User: A glutamate sits on a helix of this bacterial response regulator receiver protein, with a valine, an alanine and an arginine close by. I have a nanobody design aimed at that surface.

Target: MARIMIIDDSLVARMSLKACIPKDAGHELTEGNDGSVAIELYQSFKPDVTFMDLTMPGVDGIVALEAIRRLDPSARVIILTADIQRRTIERVTELGACAVVKKPPAKEAVLAELDKVLADGTKP

Starting nanobody: EVQLVESGGGLVQPGRSLTLSCAASGFAVIDFIMGWYRQAPGKQRELVAAIFFRSTNYADSVKGRFTISRDNAKNSIYLQMNSLRPEDTALYYCAAYDIRTGKRYWGQGTQVTVSS

The predicted pose of the binder on its target:
Amino acid sequence: MARIMIIDDSLVARMSLKACIPKDAGHELTEGNDGSVAIELYQSFKPDVTFMDLTMPGVDGIVALEAIRRLDPSARVIILTADIQRRTIERVTELGACAVVKKPPAKEAVLAELDKVLADGTKP
Amino acid sequence: EVQLVESGGGLVQPGRSLTLSCAASGFAVIDFIMGWYRQAPGKQRELVAAIFFRSTNYADSVKGRFTISRDNAKNSIYLQMNSLRPEDTALYYCAAYDIRTGKRYWGQGTQVTVSS
Repeated sequence: MARIMIIDDSLVARMSLKACIPKDAGHELTEGNDGSVAIELYQSFKPDVTFMDLTMPGVDGIVALEAIRRLDPSARVIILTADIQRRTIERVTELGACAVVKKPPAKEAVLAELDKVLADGTKP
Repeated sequence: EVQLVESGGGLVQPGRSLTLSCAASGFAVIDFIMGWYRQAPGKQRELVAAIFFRSTNYADSVKGRFTISRDNAKNSIYLQMNSLRPEDTALYYCAAYDIRTGKRYWGQGTQVTVSS
């Protein structure tokens, strides 16, 4: 059972990601549609894992990732992006992302990364 | 008291450059997500650029032309605007977002008009 936060400005993208997450596993879900909402929800919802799009109007996923990691150095953020270029992956990894998943997400990829994060229950 | 004071707006010809400045007081600019927003007549206010610590992001319409920067010693942020176009005409606002409280603060704005 985990507290899962999903941040993407596209309703369709959020619905697709939610469909990948087992409904009968007792997970709690929250959603947001931009980076500033993500930062706010991170503090009130206290997620165990965050799935976050990079490209959003307003505060984007890059700025939000750094802010969340400053608020909580143990934050587990999985980046969702259509842009899987090496430079992009290196940048978000340097900022502290746990993983990068290509959009549109395959269910197997989402579950694999969720399982890795949840199996590592350690937070600093 | 949080205050944001913008300056540097004006009337310029297309293709020219301007630098906007925002002096902040009541908080340290390194601790907040700082940004420039703009609002053209009849449009919604939109983020132009944001800076937090080492990260920046830009609206697609300004990438490669505008640069946000921060001077912690002067407690200020700047927007260098190059290759200005008529569609950049707007009231430009400095904004600050406190990541710990979720509060957002606005300056009064500085007008940028790009016209021949």

How do they meet?

Reply: Every structure and binding outcome here is a computer prediction, with nothing measured. That glutamate, target E66, meets the binder's CDR2 residues F52, F53, R54 and S55. In CDR1, D31 forms a salt bridge with target R70 and I33 rests on target V63, while CDR3 reaches target S36, I39, Q43 and L71. Each step mutates the template, meaning the best nanobody so far.

User: How does F53N/I99W look for binding?

Reply: Poor; predicted binding deteriorates sharply. In the template, F53 lies against target E66, and I99 in CDR3 against target I39, A67 and L71. The variant cannot be placed reliably. Tryptophan may be too bulky, but the two mutations cannot be judged separately.

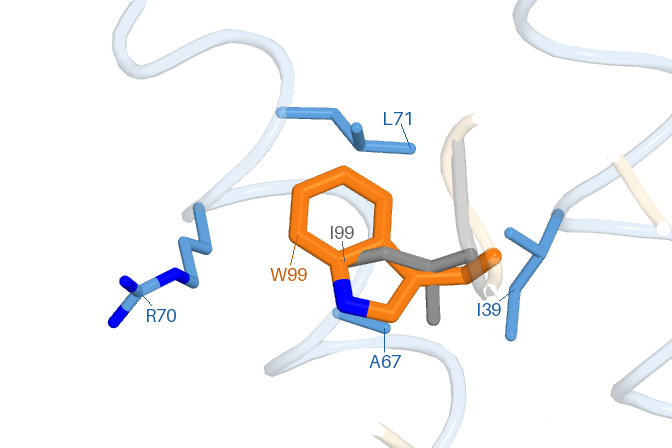
I99W is laid onto the template's pose near target I39, A67, R70 and L71, with the old side chain gray, the new one orange and target residues blue. Only one of the repeated predictions is pictured each time, with dashes for its possible hydrogen bonds; the discussion ignores those that don't recur across predictions.

User: If Y97L is adopted, is it worth keeping?

Reply: Yes, modelled binding improves greatly, and it enters the template. The CDR3 tyrosine touches target S36 and I39 and hydrogen-bonds to the S36 backbone. Leucine keeps both contacts without that bond, and binder I33 gains contact with target A67. A smaller nonpolar side chain may let the surfaces settle together.

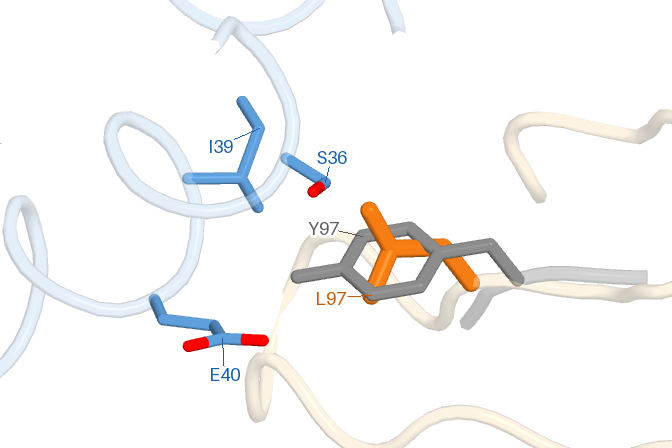
Y97L is shown beside target S36, I39 and E40.

User: Does S55A compromise recognition of the target?

Reply: Yes, predicted recognition suffers badly. Alanine keeps serine's packing on target I62 and V63 and its backbone hydrogen bond with target E66, but has no hydroxyl for the other bond to that glutamate. That loss is a likely cause, although binder I33 and L97 also lose some packing.

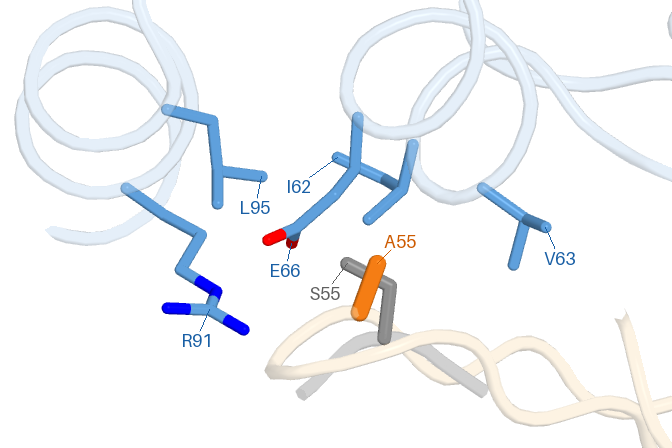
S55A is shown with target I62, V63 and E66.

User: How does binding look with G102R?

Reply: Poor; computed binding falls steeply. The CDR3 glycine only grazes target I39 and E40. Arginine lies against E40, seemingly a good charge match, but binder I33, F53 and L97 each lose a contact. The long side chain may push the binder out of position.

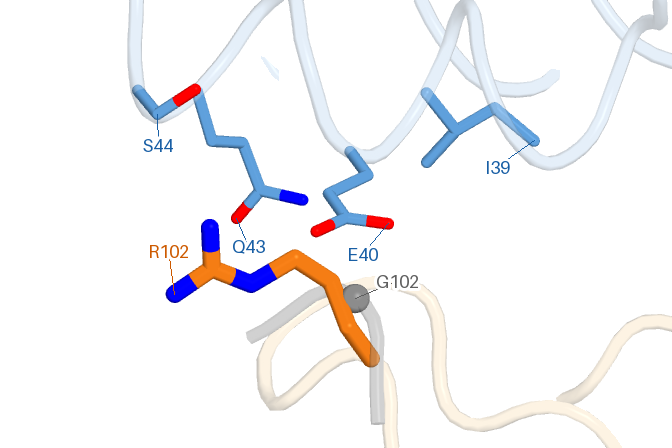
G102R is shown near target I39, E40 and Q43.

User: Is I99M worth keeping for binding purposes?

Reply: No, binding is expected to decline severely. In this template isoleucine touches target I39. Methionine also reaches target A67 and L71, while binder L97 loses I39. The wider reach does not pay, perhaps because a flexible chain holds the loop less firmly than a branched one.

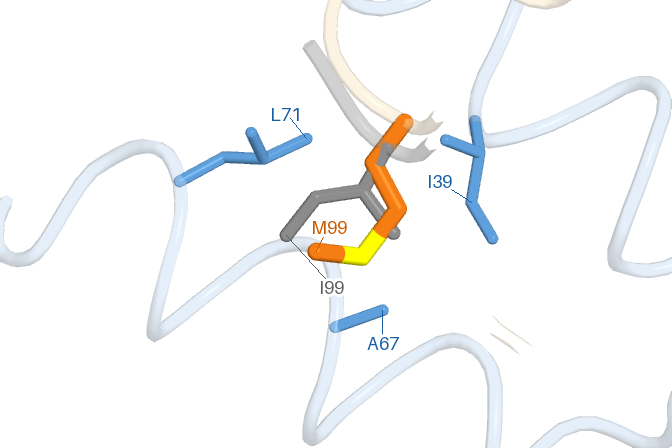
I99M is shown among target I39, A67 and L71.

User: Does F53G/G102T compromise recognition?

Reply: No, predicted recognition improves, and both mutations join the template. Glycine gives up most of F53's contact with target E66 and R70, while threonine settles against target I39 and E40, which G102 hardly reaches. Binder I99 and R100 gain packing on target R70 and L71 respectively, though binder R54 loses its salt bridge to E66. Closer CDR3 contact may outweigh the CDR2 losses, but neither mutation can take the credit alone.

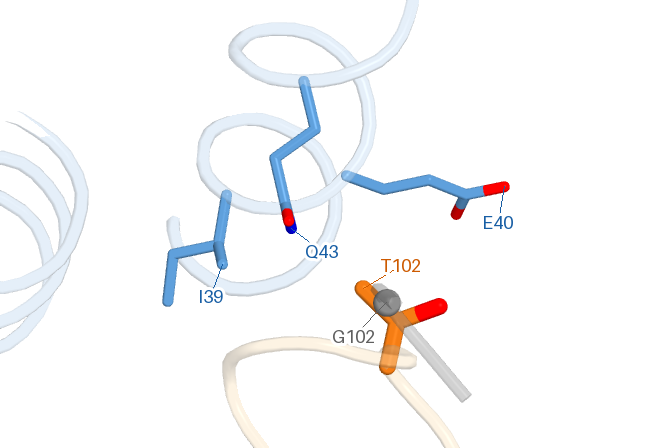
G102T is shown beside target I39, E40 and Q43.

User: How does I99T look for binding?

Reply: Poor; modelled binding is much weaker. Threonine retains the backbone hydrogen bond with target Q43 and contact with target L71, but loses isoleucine's contact with target R70. Binder R100 also comes off L71. Although branched, threonine is probably too small and polar for this patch.

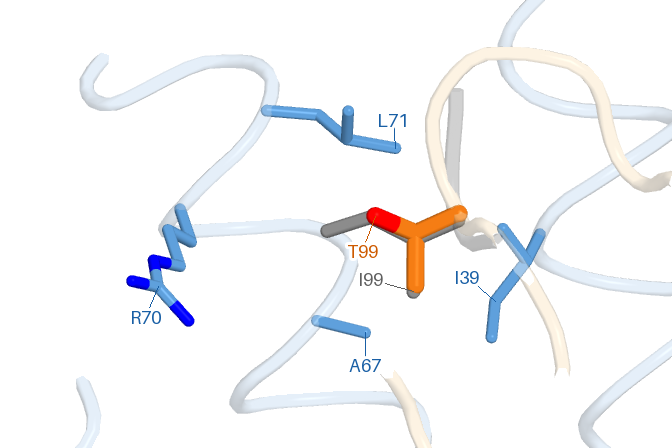
I99T is shown with target I39, A67, R70 and L71.

User: If F52E/S55Q is adopted, does it earn its place?

Reply: No, predicted binding drops heavily, and no dependable pose emerges. The template's F52 covers target E66, A67 and R70, and its S55 hydrogen-bonds to E66. A new carboxylate could repel that glutamate, and glutamine could be too long to replace serine; either or both may be responsible.

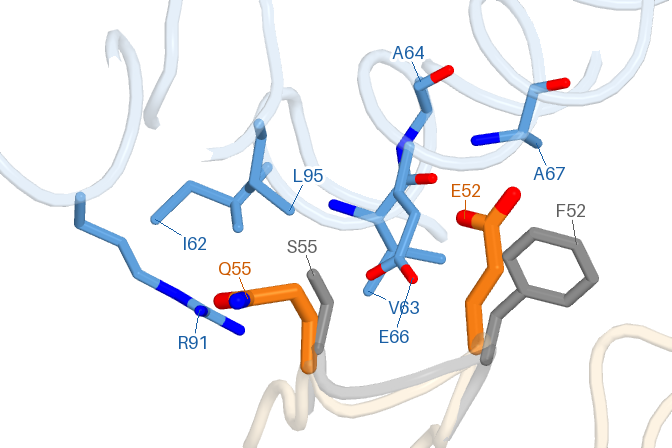
F52E/S55Q is laid onto the template's pose near target I62, V63, E66 and A67.

User: Does R100V impair recognition of the target?

Reply: No, computed recognition is essentially unaffected, and the template keeps R100. This CDR3 arginine leans on target L71, whereas valine makes a backbone hydrogen bond with target Q43. The positive charge appears dispensable.

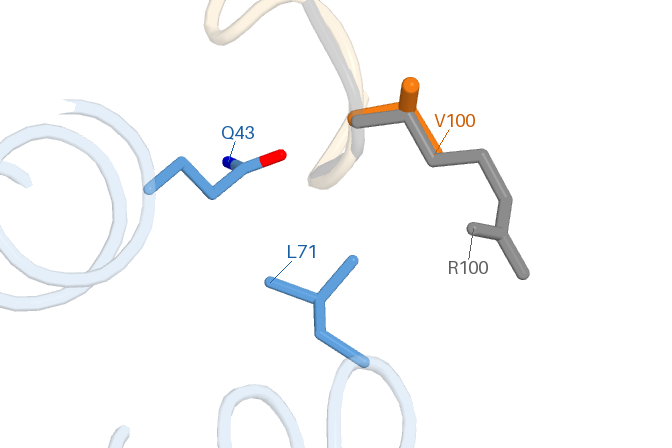
R100V is shown next to target Q43 and L71.

User: How does R54S look for binding?

Reply: Unremarkable, with predicted binding about the same, so the template stands. Serine preserves arginine's backbone hydrogen bond with target E66, adding a side-chain bond to it and a backbone bond with target R91. These may merely replace bonds to water.

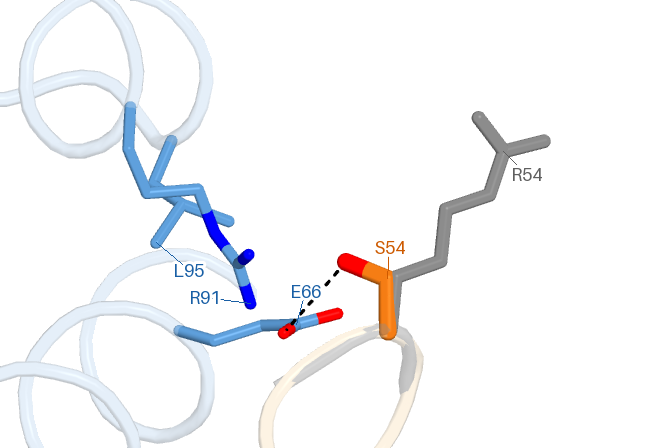
R54S is shown with target E66, R91 and L95.

User: Is I33T/R104G worth adopting?

Reply: No, modelled binding declines sharply, leaving the variant's placement uncertain. In the template, I33 sits on target V63, while R104 in CDR3 only brushes target S36. That makes the loss of nonpolar bulk at I33 the likelier cause, though this step does not isolate it.

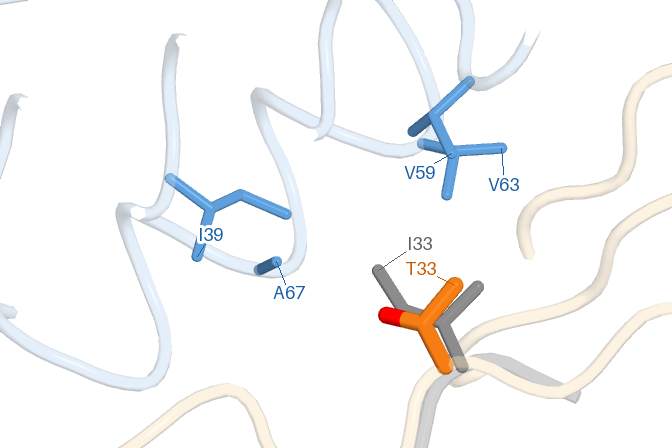
I33T is shown near target I39, V59, V63 and A67.

User: Does S55L compromise recognition?

Reply: Yes, recognition is predicted to be far poorer. Leucine touches target I62, E66 and L95 but forfeits serine's hydrogen bonding to E66, and binder R54 loses its backbone bond there too. As with alanine, nonpolar contact seems no substitute for the small hydroxyl.

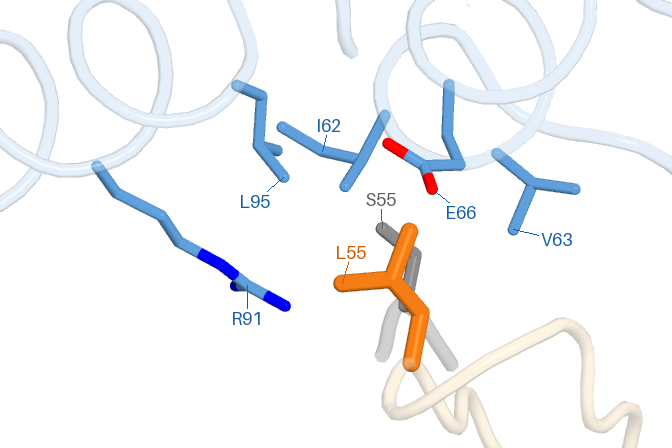
S55L is shown among target I62, V63, E66 and L95.

User: How does binding look with I33K?

Reply: Poor; computed binding deteriorates greatly, with no trustworthy pose to inspect. Isoleucine gives target V63 a hydrophobic partner, and lysine probably brings a charge where burying one is costly.

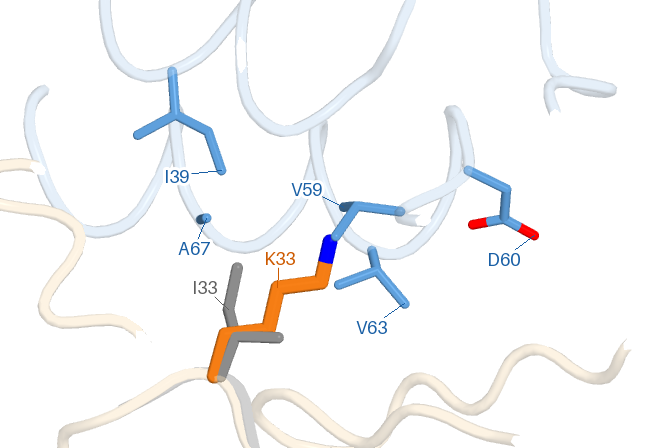
I33K is laid onto the template's pose near target I39, V59, V63 and A67.

User: If I99Q/T102K goes in, is it worth keeping?

Reply: No, expected binding is far weaker, and the complex cannot be modelled with confidence. The template's I99 contacts target R70 and L71, and its T102 contacts target I39 and E40. The result echoes both I99T and G102R, but the blame cannot be divided.

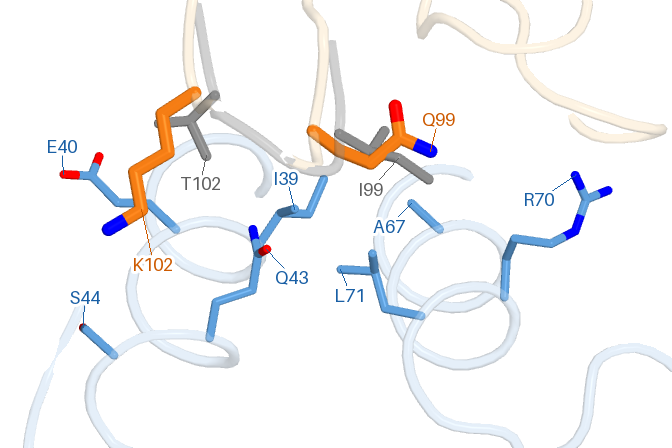
I99Q/T102K is shown with target I39, E40, R70 and L71.

User: Does N57K compromise recognition of the target?

Reply: No, modelled recognition improves, and K57 enters the template. The CDR2 asparagine hydrogen-bonds to the backbone of target G58 and touches target D60 and V63. Lysine leaves V63, lies along G58 and D60, and bonds to the backbone of both target M56 and G58. Its long reach and amine plausibly suit this loop's carbonyls, with acidic D60 nearby. Binder R54 also gains a bond to the backbone of target E94.

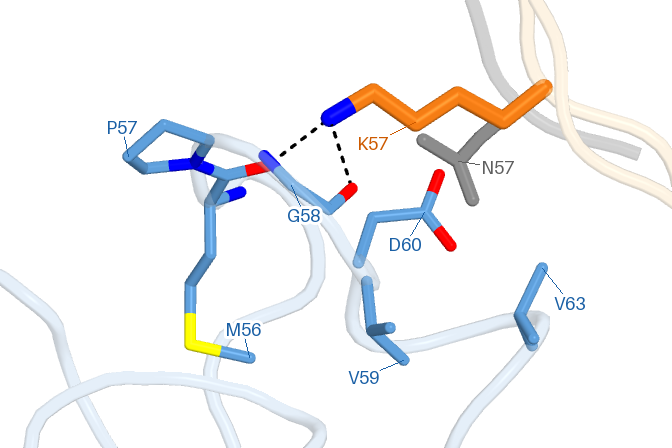
N57K is shown beside target M56, G58, D60 and V63.

User: How does R54V look for binding?

Reply: Unremarkable; predicted binding barely changes, and the template keeps R54. Valine loses the bond to target E94 but retains the backbone bond with target E66. Together with R54S, this suggests that the main chain matters more here than the side chain.

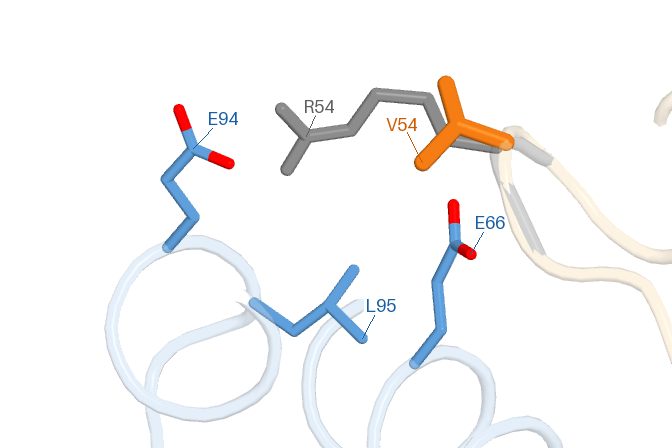
R54V is shown with target E66, E94 and L95.

User: Is F52T worth keeping for binding purposes?

Reply: No, computed binding falls a long way, and no convincing arrangement is found. The phenylalanine ring spans target E66, A67 and R70, a stretch of helix that threonine is presumably too small to cover.

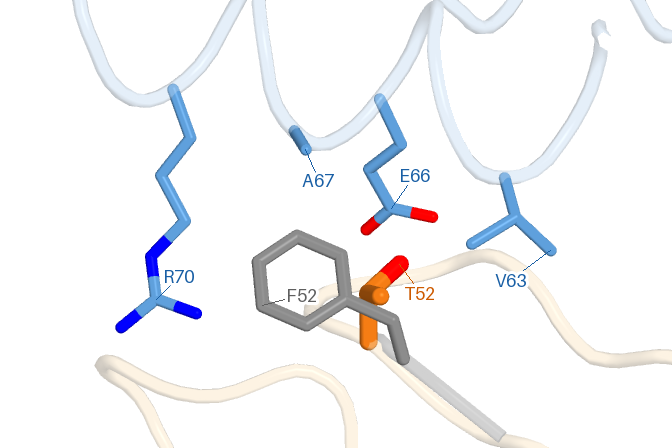
F52T is shown near target V63, E66, A67 and R70.

User: Does T102R/R104S impair recognition?

Reply: Yes, predicted recognition is severely compromised. The template's T102 fits against target I39 and E40, and its R104 skims target S36; the variant's pose is too uncertain to give contacts. Arginine at binder position 102 is suspect given G102R, but R104S may contribute.

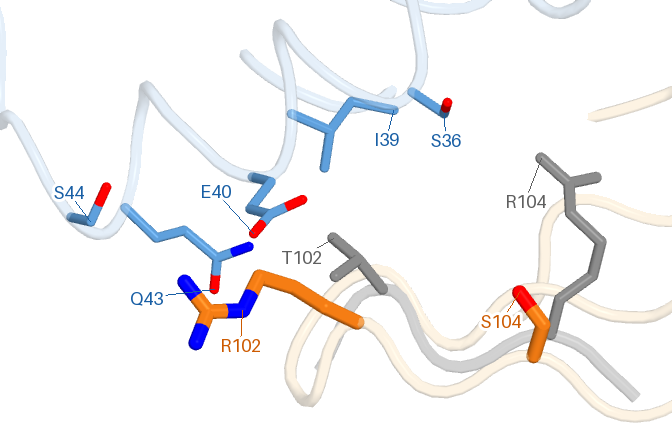
T102R/R104S is shown with target S36, I39, E40 and Q43.

User: Which design comes out best overall?

Reply: The one carrying F53G/N57K/Y97L/G102T. It is predicted to bind far better than the start, and its interface is modelled with confidence.

Its sequence: EVQLVESGGGLVQPGRSLTLSCAASGFAVIDFIMGWYRQAPGKQRELVAAIFGRSTKYADSVKGRFTISRDNAKNSIYLQMNSLRPEDTALYYCAALDIRTTKRYWGQGTQVTVSS

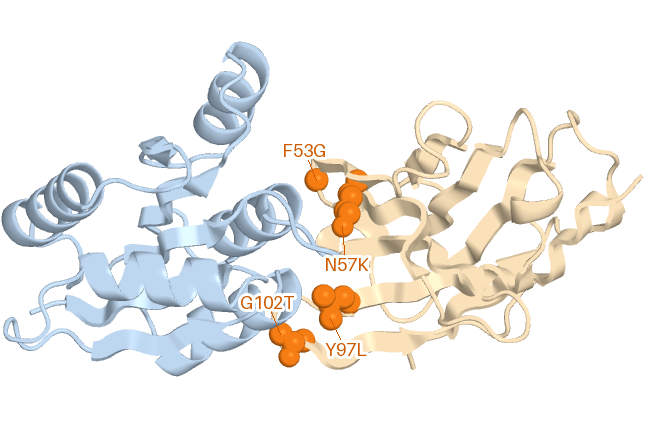
The whole complex is shown with the target pale blue, the binder pale orange and the side chains that differ from the start as orange spheres.

User: What does this target want from a binder?

Reply: The predictions favor nonpolar cover along the target helix from V63 to L71. The binder supplies it with I33 on target V63, aromatic F52 across target E66, A67 and R70, and branched I99 against target R70 and L71. Beside these, they favor a small hydroxyl, binder S55, bonding to target E66. Binder D31 pairs with target R70, though no step tests it.

Around that core, they favor lysine at binder position 57 for the target's loop backbone, leucine over tyrosine at 97, and threonine at 102 together with glycine at 53. Binder positions 54 and 100 tolerate the replacements tried.

They argue against a lysine at binder position 33, losing the ring at 52, nonpolar replacements at 55, flexible or polar ones at 99, and long cationic side chains at 102, even with target E40 close by.